# Fitting a helical minibinder to an archaeal HxlR-type protein

The site on this target, an HTH hxlR-type domain-containing protein from Candidatus Pacearchaeota, posed a problem of mixed chemistry. Its leucines, isoleucines and phenylalanines lay among lysines, asparagines and a glutamate, so a binder had to cover oily surface without leaving polar groups buried and unpaired. All structures and outcomes here came from computation and were not tested experimentally.

Target sequence: MFWRYFMIFDTKEIFCIFQILLFLNKNKGKYNQMFRMTGVSHTTLQRALREPLDKRFIKKHNIGHMNVDYEITEKGKKLLEILFNLNEILR

Starting 81-residue binder: QIKDKSIKLKIALKLYEILEDSDDKDEEEIREDTFRVIKENRPDVSDENVEKAVDLIMELYKENPDDVVAVILLFLLARVQ

Folding the sequences together gives this model.
């Protein structure tokens, strides 16, 4: 039930998650960089960051009290690799 | 080509059904059902390549069983740039 709701009604969030993973695959990034890059609301971006953080596809690195970098993990890089390969096979 | 997007969504929905019911199946049954779904919807893809896709899907399932459907749909809805 939750997954059906998530997929039907949260397509902006799903696209945002993918944009975040692609961005962080190339660079560490800060919240405001992702906000500007994705063009979504703060609410959408905050929701889009939750699942990748919870599942450890991305991680926070706290540089200072108000200074946080986000980066992709090896698990997240593997996810992107699998998705890319699957897309190539099933084009 | 017009059917390619519809076919990907159809595959994803059928894979969702297989994985939602997977608690009662062993890994070989899940692999066989996955192979069948892909081959039925994409008979143009060689058996060798369908097996590679099944391997990738099984890897996703083993790593993130509760999230694998979201990942597949994210892939299909987001469309890789």
């Amino acid at each position: 039930m939750f997954w059906r709701y998530f997929m039907i009604f949260d397509t902006k969030e799903i696209f945002c998650i993918f944009q975040i993973l692609l961005f962080l695959n190339k660079n560490k990034g800060k919240y405001n960089q992702m906000f500007r890059m994705t063009g979504v609301s703060h609410t959408t971006l905050q929701r889009a960051l939750r699942e990748p953080l919870d599942k450890r596809f991305i991680k926070k690195h706290n540089i200072g009290h108000m200074n946080v970098d986000y980066e992709i993990t090896e698990k997240g890089k593997k996810l992107l690799e699998i998705l890319f390969n699957l897309n190539e096979i099933l084009r | 080509q017009i059917k390619d997007k519809s076919i990907k969504l159809k595959i994803a929905l059928k894979l969702y059904e297989i994985l939602e019911d997977s608690d009662d199946k062993d890994e070989e049954e899940i692999r066989e059902d996955t192979f069948r779904v892909i081959k039925e919807n994409r008979p143009d893809v060689s058996d060798e390549n369908v097996e590679k896709a099944v391997d990738l899907i099984m890897e996703l399932y083993k790593e993130n069983p509760d999230d694998v459907v979201a990942v597949i749909l994210l892939f299909l809805l987001a469309r890789v740039q």

At the start, the binder's helix 3 lay along the target's Ile82, Leu86 and Leu90, while helix 4 covered the target's Ile14, Phe18 and Leu83. Binder Lys8 hydrogen-bonded to the target's Asn87. Each mutant below was made from the running best and compared with it, and every swap refers to the binder.

## Helix 4 and its flanking loops

Asn49Asp + Ala78Ile was predicted to be neutral and was not kept. Position 49 only grazed the target's Ile89 as either residue. Ile78 held alanine's contact with the target's Phe18 and also reached its Asn87, with no net gain for the pair.

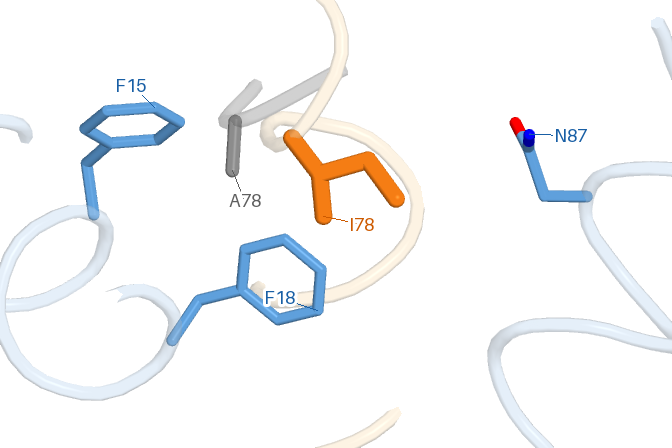
Ala78Ile beside target Phe15, Phe18 and Asn87, with the old side chain gray, the new one orange and target residues blue. Throughout, dashed lines are the polar contacts of just the one model drawn; only those that persist from model to model count as bonds in the text.

Asn64Phe + Val69Glu + Ala70Leu + Phe75Tyr was predicted to improve binding and became the running best. In the loop before helix 4, Phe64 traded a hydrogen bond to the target's Lys75 for packing against its Phe57, Lys75, Lys78 and Leu79. Lysine's long carbon chain can support an aromatic ring, which may explain the gain, though no swap was tested alone. The other new residues made no stable contact, so position 69 lost the target's Met7 and position 75 its Leu83 and Leu86.

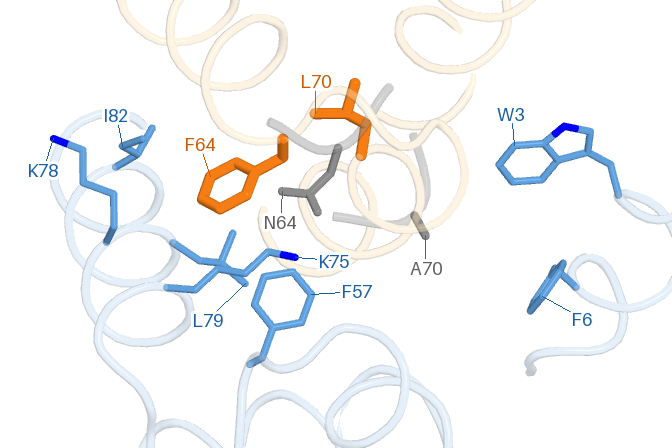
Asn64Phe and Ala70Leu with target Trp3, Phe57, Lys75, Lys78 and Leu79.

Asp66Gly + Arg79Pro left predicted binding essentially unchanged and was dropped. Position 66 stayed at the fringe of the target's Lys55. Pro79 exchanged arginine's packing on the target's Phe15 for Phe18 and a backbone hydrogen bond to Asn87, apparently an even trade.

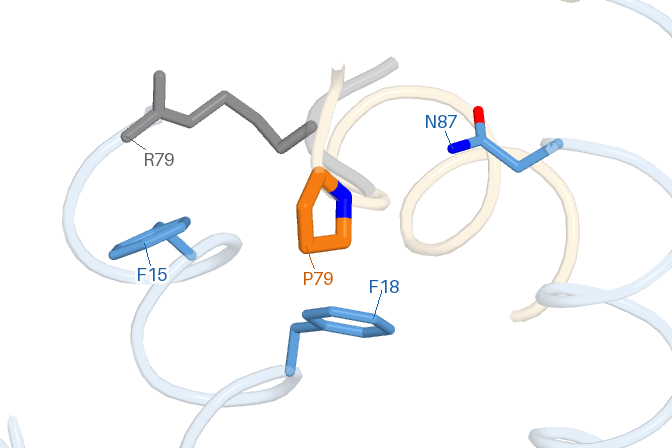
Arg79Pro near target Phe15, Phe18 and Asn87.

## Helices 1 and 3 and the binder's tail

Glu20Tyr, in helix 1, was predicted to be neutral and was set aside. Neither side chain made lasting contact with the target, so the ring presumably had nothing to cover.

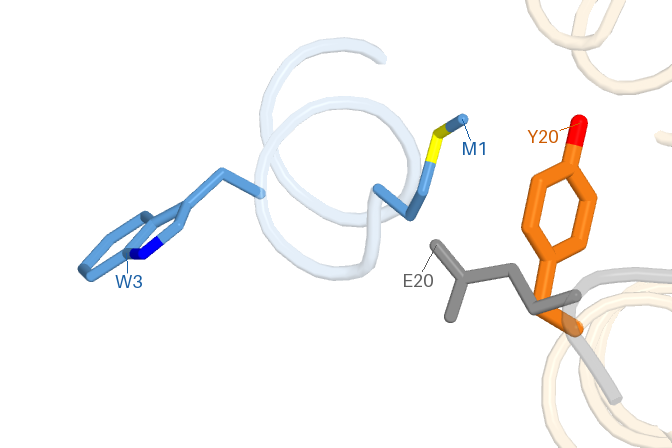
Glu20Tyr with target Met1 and Trp3.

For Leu56His + Leu60Met + Leu76Phe + Val80Phe, the prediction was again little change, and the running best stayed. In helix 3, His56 lost the target's Ile82 but kept its Asn85, Leu86 and Ile89, while Met60 rested on Ile82 as leucine had. Position 76 remained out of contact. Phe80 added the target's Phe18 and Leu83 to valine's Phe84 and Asn87, so gains and losses may have cancelled.

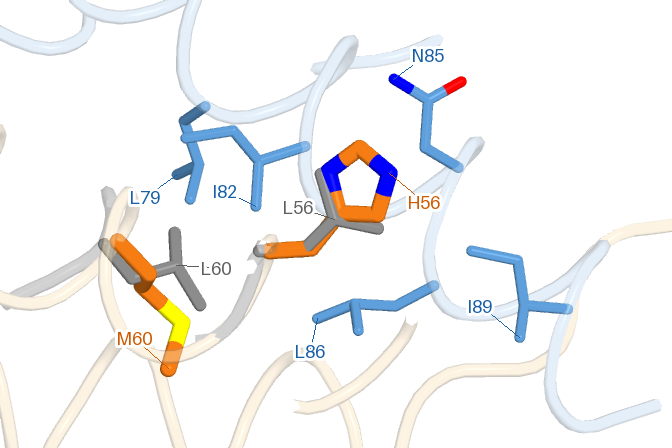
Leu56His and Leu60Met along target Ile82, Asn85, Leu86 and Ile89.

## Helix 4 and the target's N-terminal region

Leu73Trp + Val80Thr was predicted neither to stabilize nor to destabilize the complex, and was not retained. Trp73 reached the target's Phe6 and Phe9 where leucine had no steady partner, but the more polar Thr80 let go of its Phe84 and Asn87.

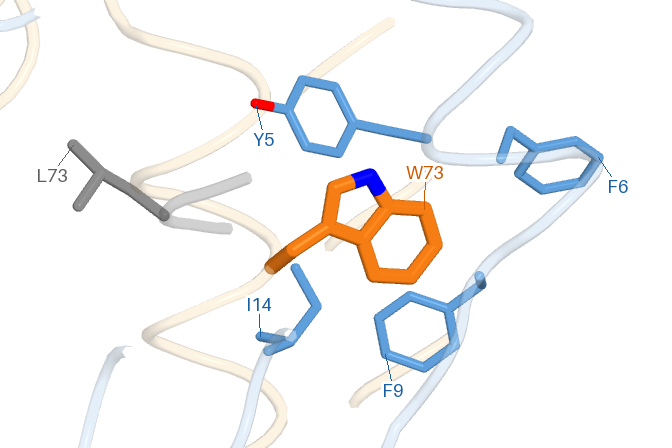
Leu73Trp with target Phe6, Phe9 and Ile14, the old binder overlaid on the new pose.

Leu77Met was predicted to stabilize the complex and was carried forward. Leu77 had no firm contact in the running best, whereas methionine packed against the target's Thr11 and Ile14. This lone swap earned the credit, probably because a longer, unbranched side chain could bend toward that surface.

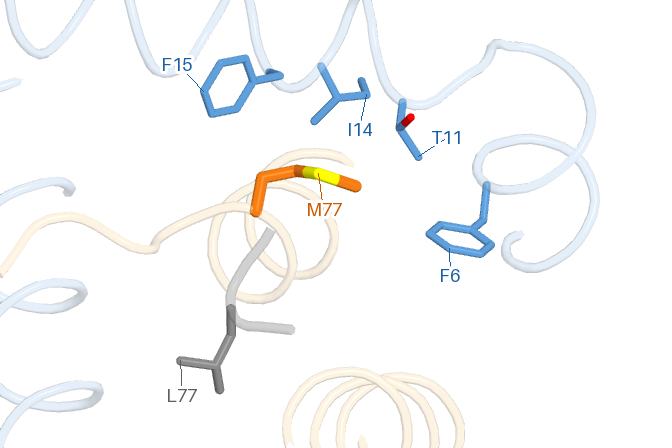
Leu77Met near target Thr11, Ile14 and Phe15, the old binder overlaid on the new pose.

Glu69Lys + Leu70Asp was predicted to impair binding and was discarded. In the running best's model, Glu69 now lay against the target's Tyr5 and Leu70 against its Phe57. Lys69 merely brushed the target's Trp3, and Asp70 replaced nonpolar packing with a negative charge near its Glu51, a likely repulsion. Binder Lys8 also lost its hydrogen bond.

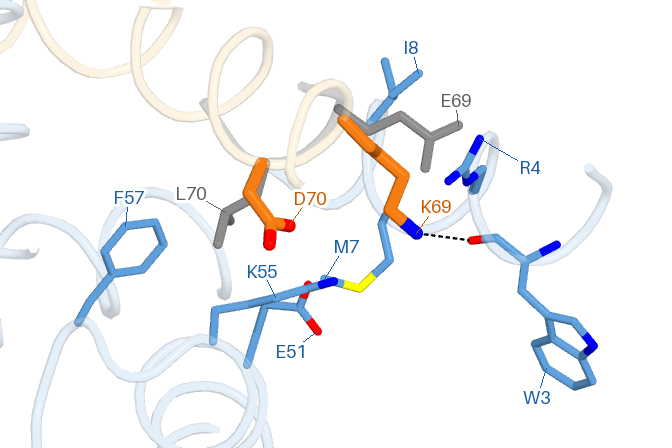
Leu70Asp and Glu69Lys with target Trp3, Glu51, Lys55 and Phe57.

## Around the target's C-terminal helix

Ile38Met + Lys52Trp was predicted to be strongly deleterious and was rejected. The original residues, in helices 2 and 3, had only skimmed the target's Leu90 and Ile89, respectively. The mutant could not be placed reliably on the target, and those light contacts did not explain why.

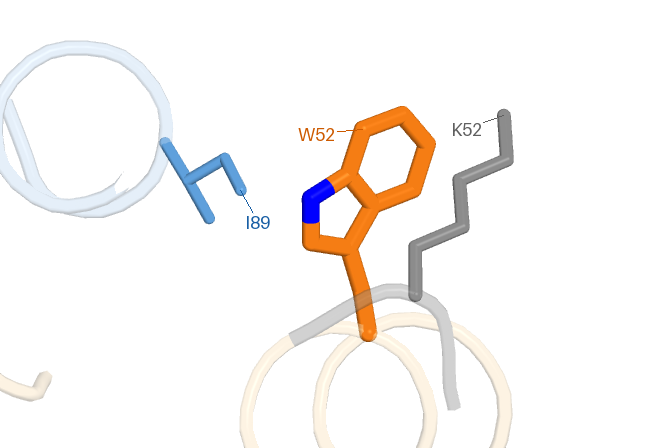
Lys52Trp beside target Ile89.

Ile11Leu + Ala78Ile was predicted to be beneficial and became the running best. Leu11 came within grazing distance of the target's Leu90, while Ile78 extended alanine's Phe18 contact to the target's Leu83, Phe84 and Asn87. Ala78Ile had appeared earlier in a neutral pair, reaching less of this patch, so its value probably depended on the surrounding sequence.

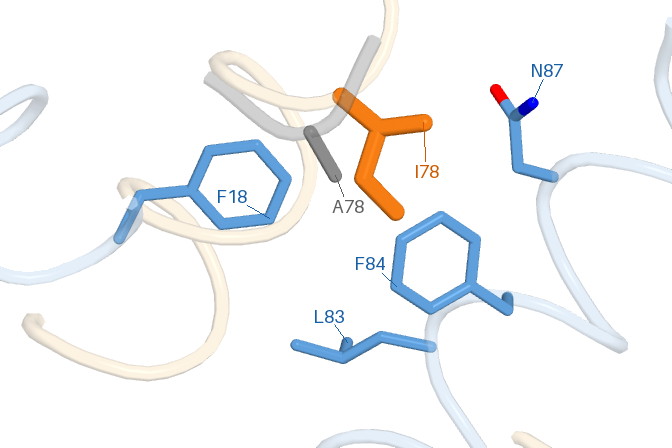
Ala78Ile among target Phe18, Leu83, Phe84 and Asn87.

## The central face of helices 3 and 4

Leu74Asn + Leu76Ile was predicted to destabilize the complex and was dropped. Leu74 had packed on the target's Phe18, but asparagine sat only loosely among its Ile17, Phe18, Leu21 and Leu83, side chains that offer an amide no hydrogen bonds. Ile76 also lost leucine's contact with the target's Phe6, so either swap could have contributed.

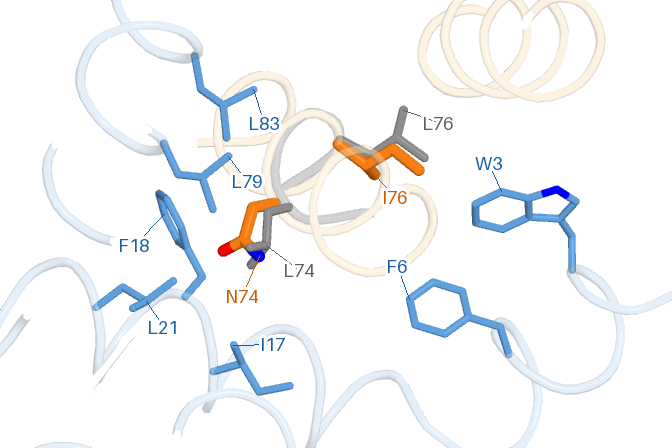
Leu74Asn and Leu76Ile with target Phe6, Ile17, Phe18, Leu21 and Leu83.

Tyr16Asp + Leu60Phe was predicted to impair binding severely and was not kept. Asp16 stayed against the target's Phe2 and added a hydrogen bond to its backbone. Phe60 retained the target's Ile82 but lost Leu83, while binder Leu56 and Glu59 came off Ile82. The rigid ring may have disturbed the seating of helix 3.

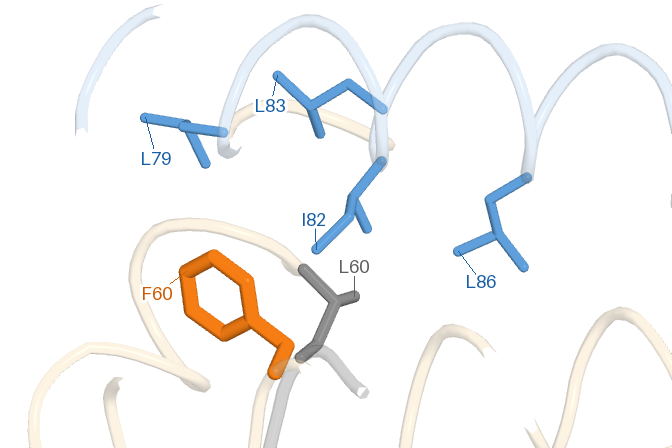
Leu60Phe facing target Leu79, Ile82, Leu83 and Leu86.

With Ala53Phe + Leu74Gln, the complex was predicted to be greatly destabilized, so the running best stood. Phe53 added the target's Leu86 and Ile89 to alanine's Leu90. Gln74 packed on the target's Ile17, Phe18 and Leu21 and hydrogen-bonded to the backbone of Ile14 and Phe18. Yet binder Leu60 lost the target's Leu83, and Lys8 its hydrogen bond. Crowding at 53 or the cost of burying an amide at 74 may have outweighed the new contacts.

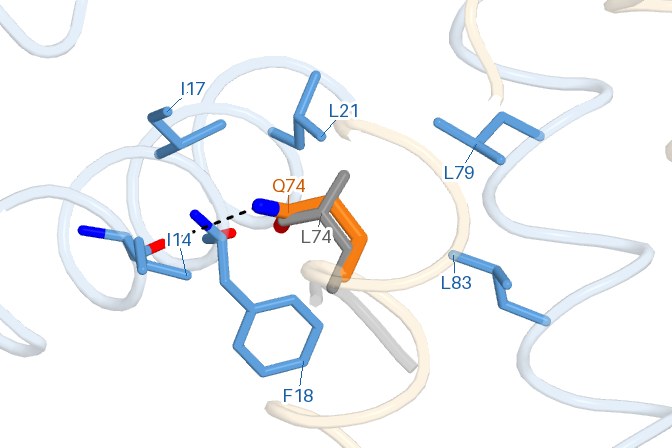
Leu74Gln among target Ile14, Ile17, Phe18 and Leu21.

Leu13Glu + Ile38Met + Leu60Lys + Ile78Asp was predicted to be highly deleterious and was discarded. Glu13 lost the target's Phe6, Lys60 lost its Leu83, and Asp78 left the whole patch that isoleucine had covered, although Met38 settled onto the target's Leu90. The binder shifted, and its Glu59 lost a salt bridge to the target's Lys78. Placing charges against oily surface was the likeliest cause.

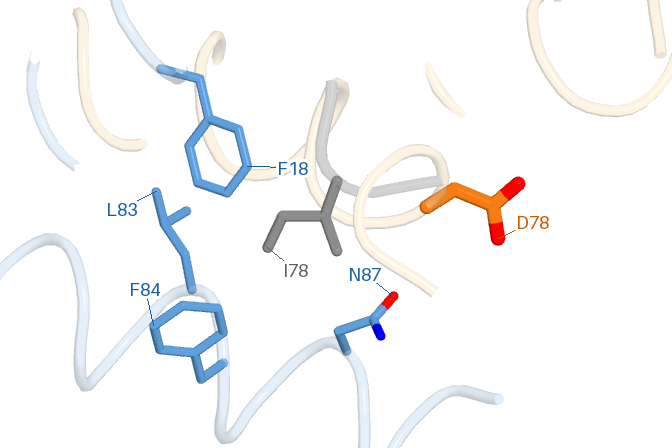
Ile78Asp with target Phe18, Leu83, Phe84 and Asn87.

Leu60Trp + Glu69Ile was predicted to impair binding sharply and was rejected. Trp60 spread across the target's Phe57, Lys75, Lys78, Leu79 and Ile82 but gave up Leu83, and Ile69 lost the target's Tyr5. As with Phe60, binder Leu56 and Glu59 left the target's Ile82, suggesting that a large ring displaced its neighbors. The Lys8 hydrogen bond disappeared too.

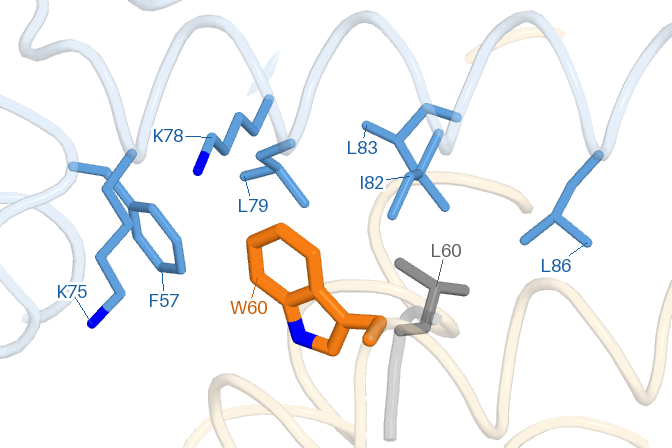
Leu60Trp against target Phe57, Lys75, Lys78, Leu79 and Ile82.

## The edges of the interface

Leu11Phe + Gln81Tyr was predicted to be deleterious and was set aside. The terminal Tyr81 found the target's Phe15 where glutamine had no regular partner, but Phe11 lost leucine's light touch on its Leu90. Binder Lys8 and Tyr75 both parted from the target's Asn87, which perhaps cost more than the new ring supplied.

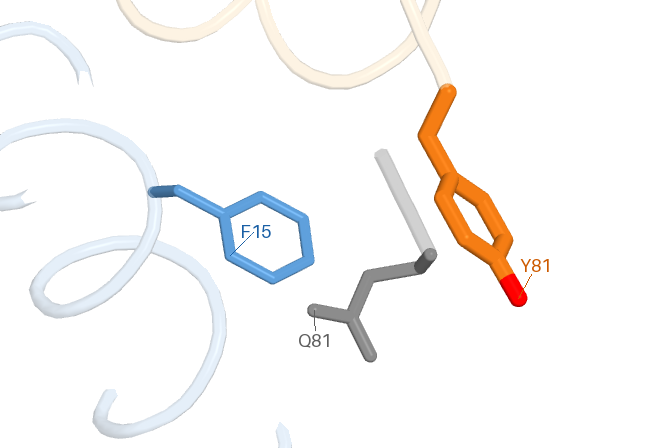
Gln81Tyr beside target Phe15, the old binder overlaid on the new pose.

Glu63Gln had a neutral predicted effect and was not adopted. Glutamine gave up glutamate's packing on the target's Lys78, suggesting that this contact at the end of helix 3 contributed little.

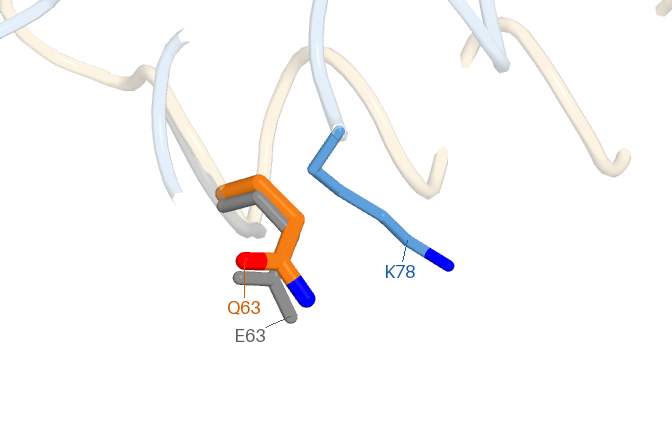
Glu63Gln near target Lys78.

Glu17Asp + Leu73Gln was predicted to improve binding and was kept. Position 17 had no persistent contact before or after. Leu73 had packed on the target's Phe6, Phe9 and Ile14, whereas Gln73 lay against its Met7 and Ile14 and hydrogen-bonded to the backbone of Phe9. Binder Glu69 moved from the target's Tyr5 to Ile8. An amide plausibly suited this loop, whose backbone offered a polar partner, though the swap was not isolated.

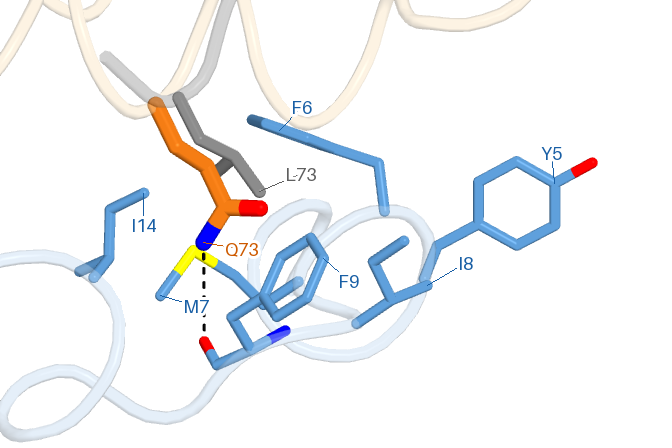
Leu73Gln with target Phe6, Met7, Phe9 and Ile14.

## What the target wants from a binder

That last mutant was the best overall, with a confidently modelled interface and predicted binding far better than at the start. It carried Ile11Leu + Glu17Asp + Asn64Phe + Val69Glu + Ala70Leu + Leu73Gln + Phe75Tyr + Leu77Met + Ala78Ile.

Final binder: QIKDKSIKLKLALKLYDILEDSDDKDEEEIREDTFRVIKENRPDVSDENVEKAVDLIMELYKEFPDDVELVIQLYLMIRVQ

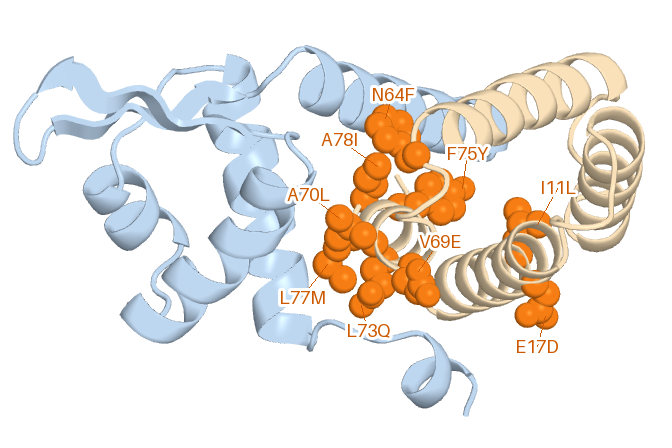
The final complex, with the target pale blue, the binder pale orange and side chains that differ from the start as orange spheres.

The predictions favored nonpolar side chains of moderate size at the center: binder Leu56 and Leu60 along the target's Ile82, Leu74 and Met77 over its Ile14 and Phe18, and Ile78 by its Leu83 and Phe84. Methionine was tolerated at 60. Binder Phe64 and Leu70 covered the target's Phe57. Polar groups were favored where they had suitable partners, with binder Gln73 at the target's Phe9 backbone, Glu59 at its Lys78 and Lys8 at its Asn87. Every mutant that lost the Lys8 bond was predicted to bind less well.

The predictions disfavored mutants with aromatic rings or lysine at binder position 60, amides at 74, or aspartate at 70 or 78. These swaps always came with others, so each remained a suspect rather than a proven cause. Of the favored swaps, only Leu77Met was tested alone, and extra contacts from bulky side chains were no guarantee of better predicted binding.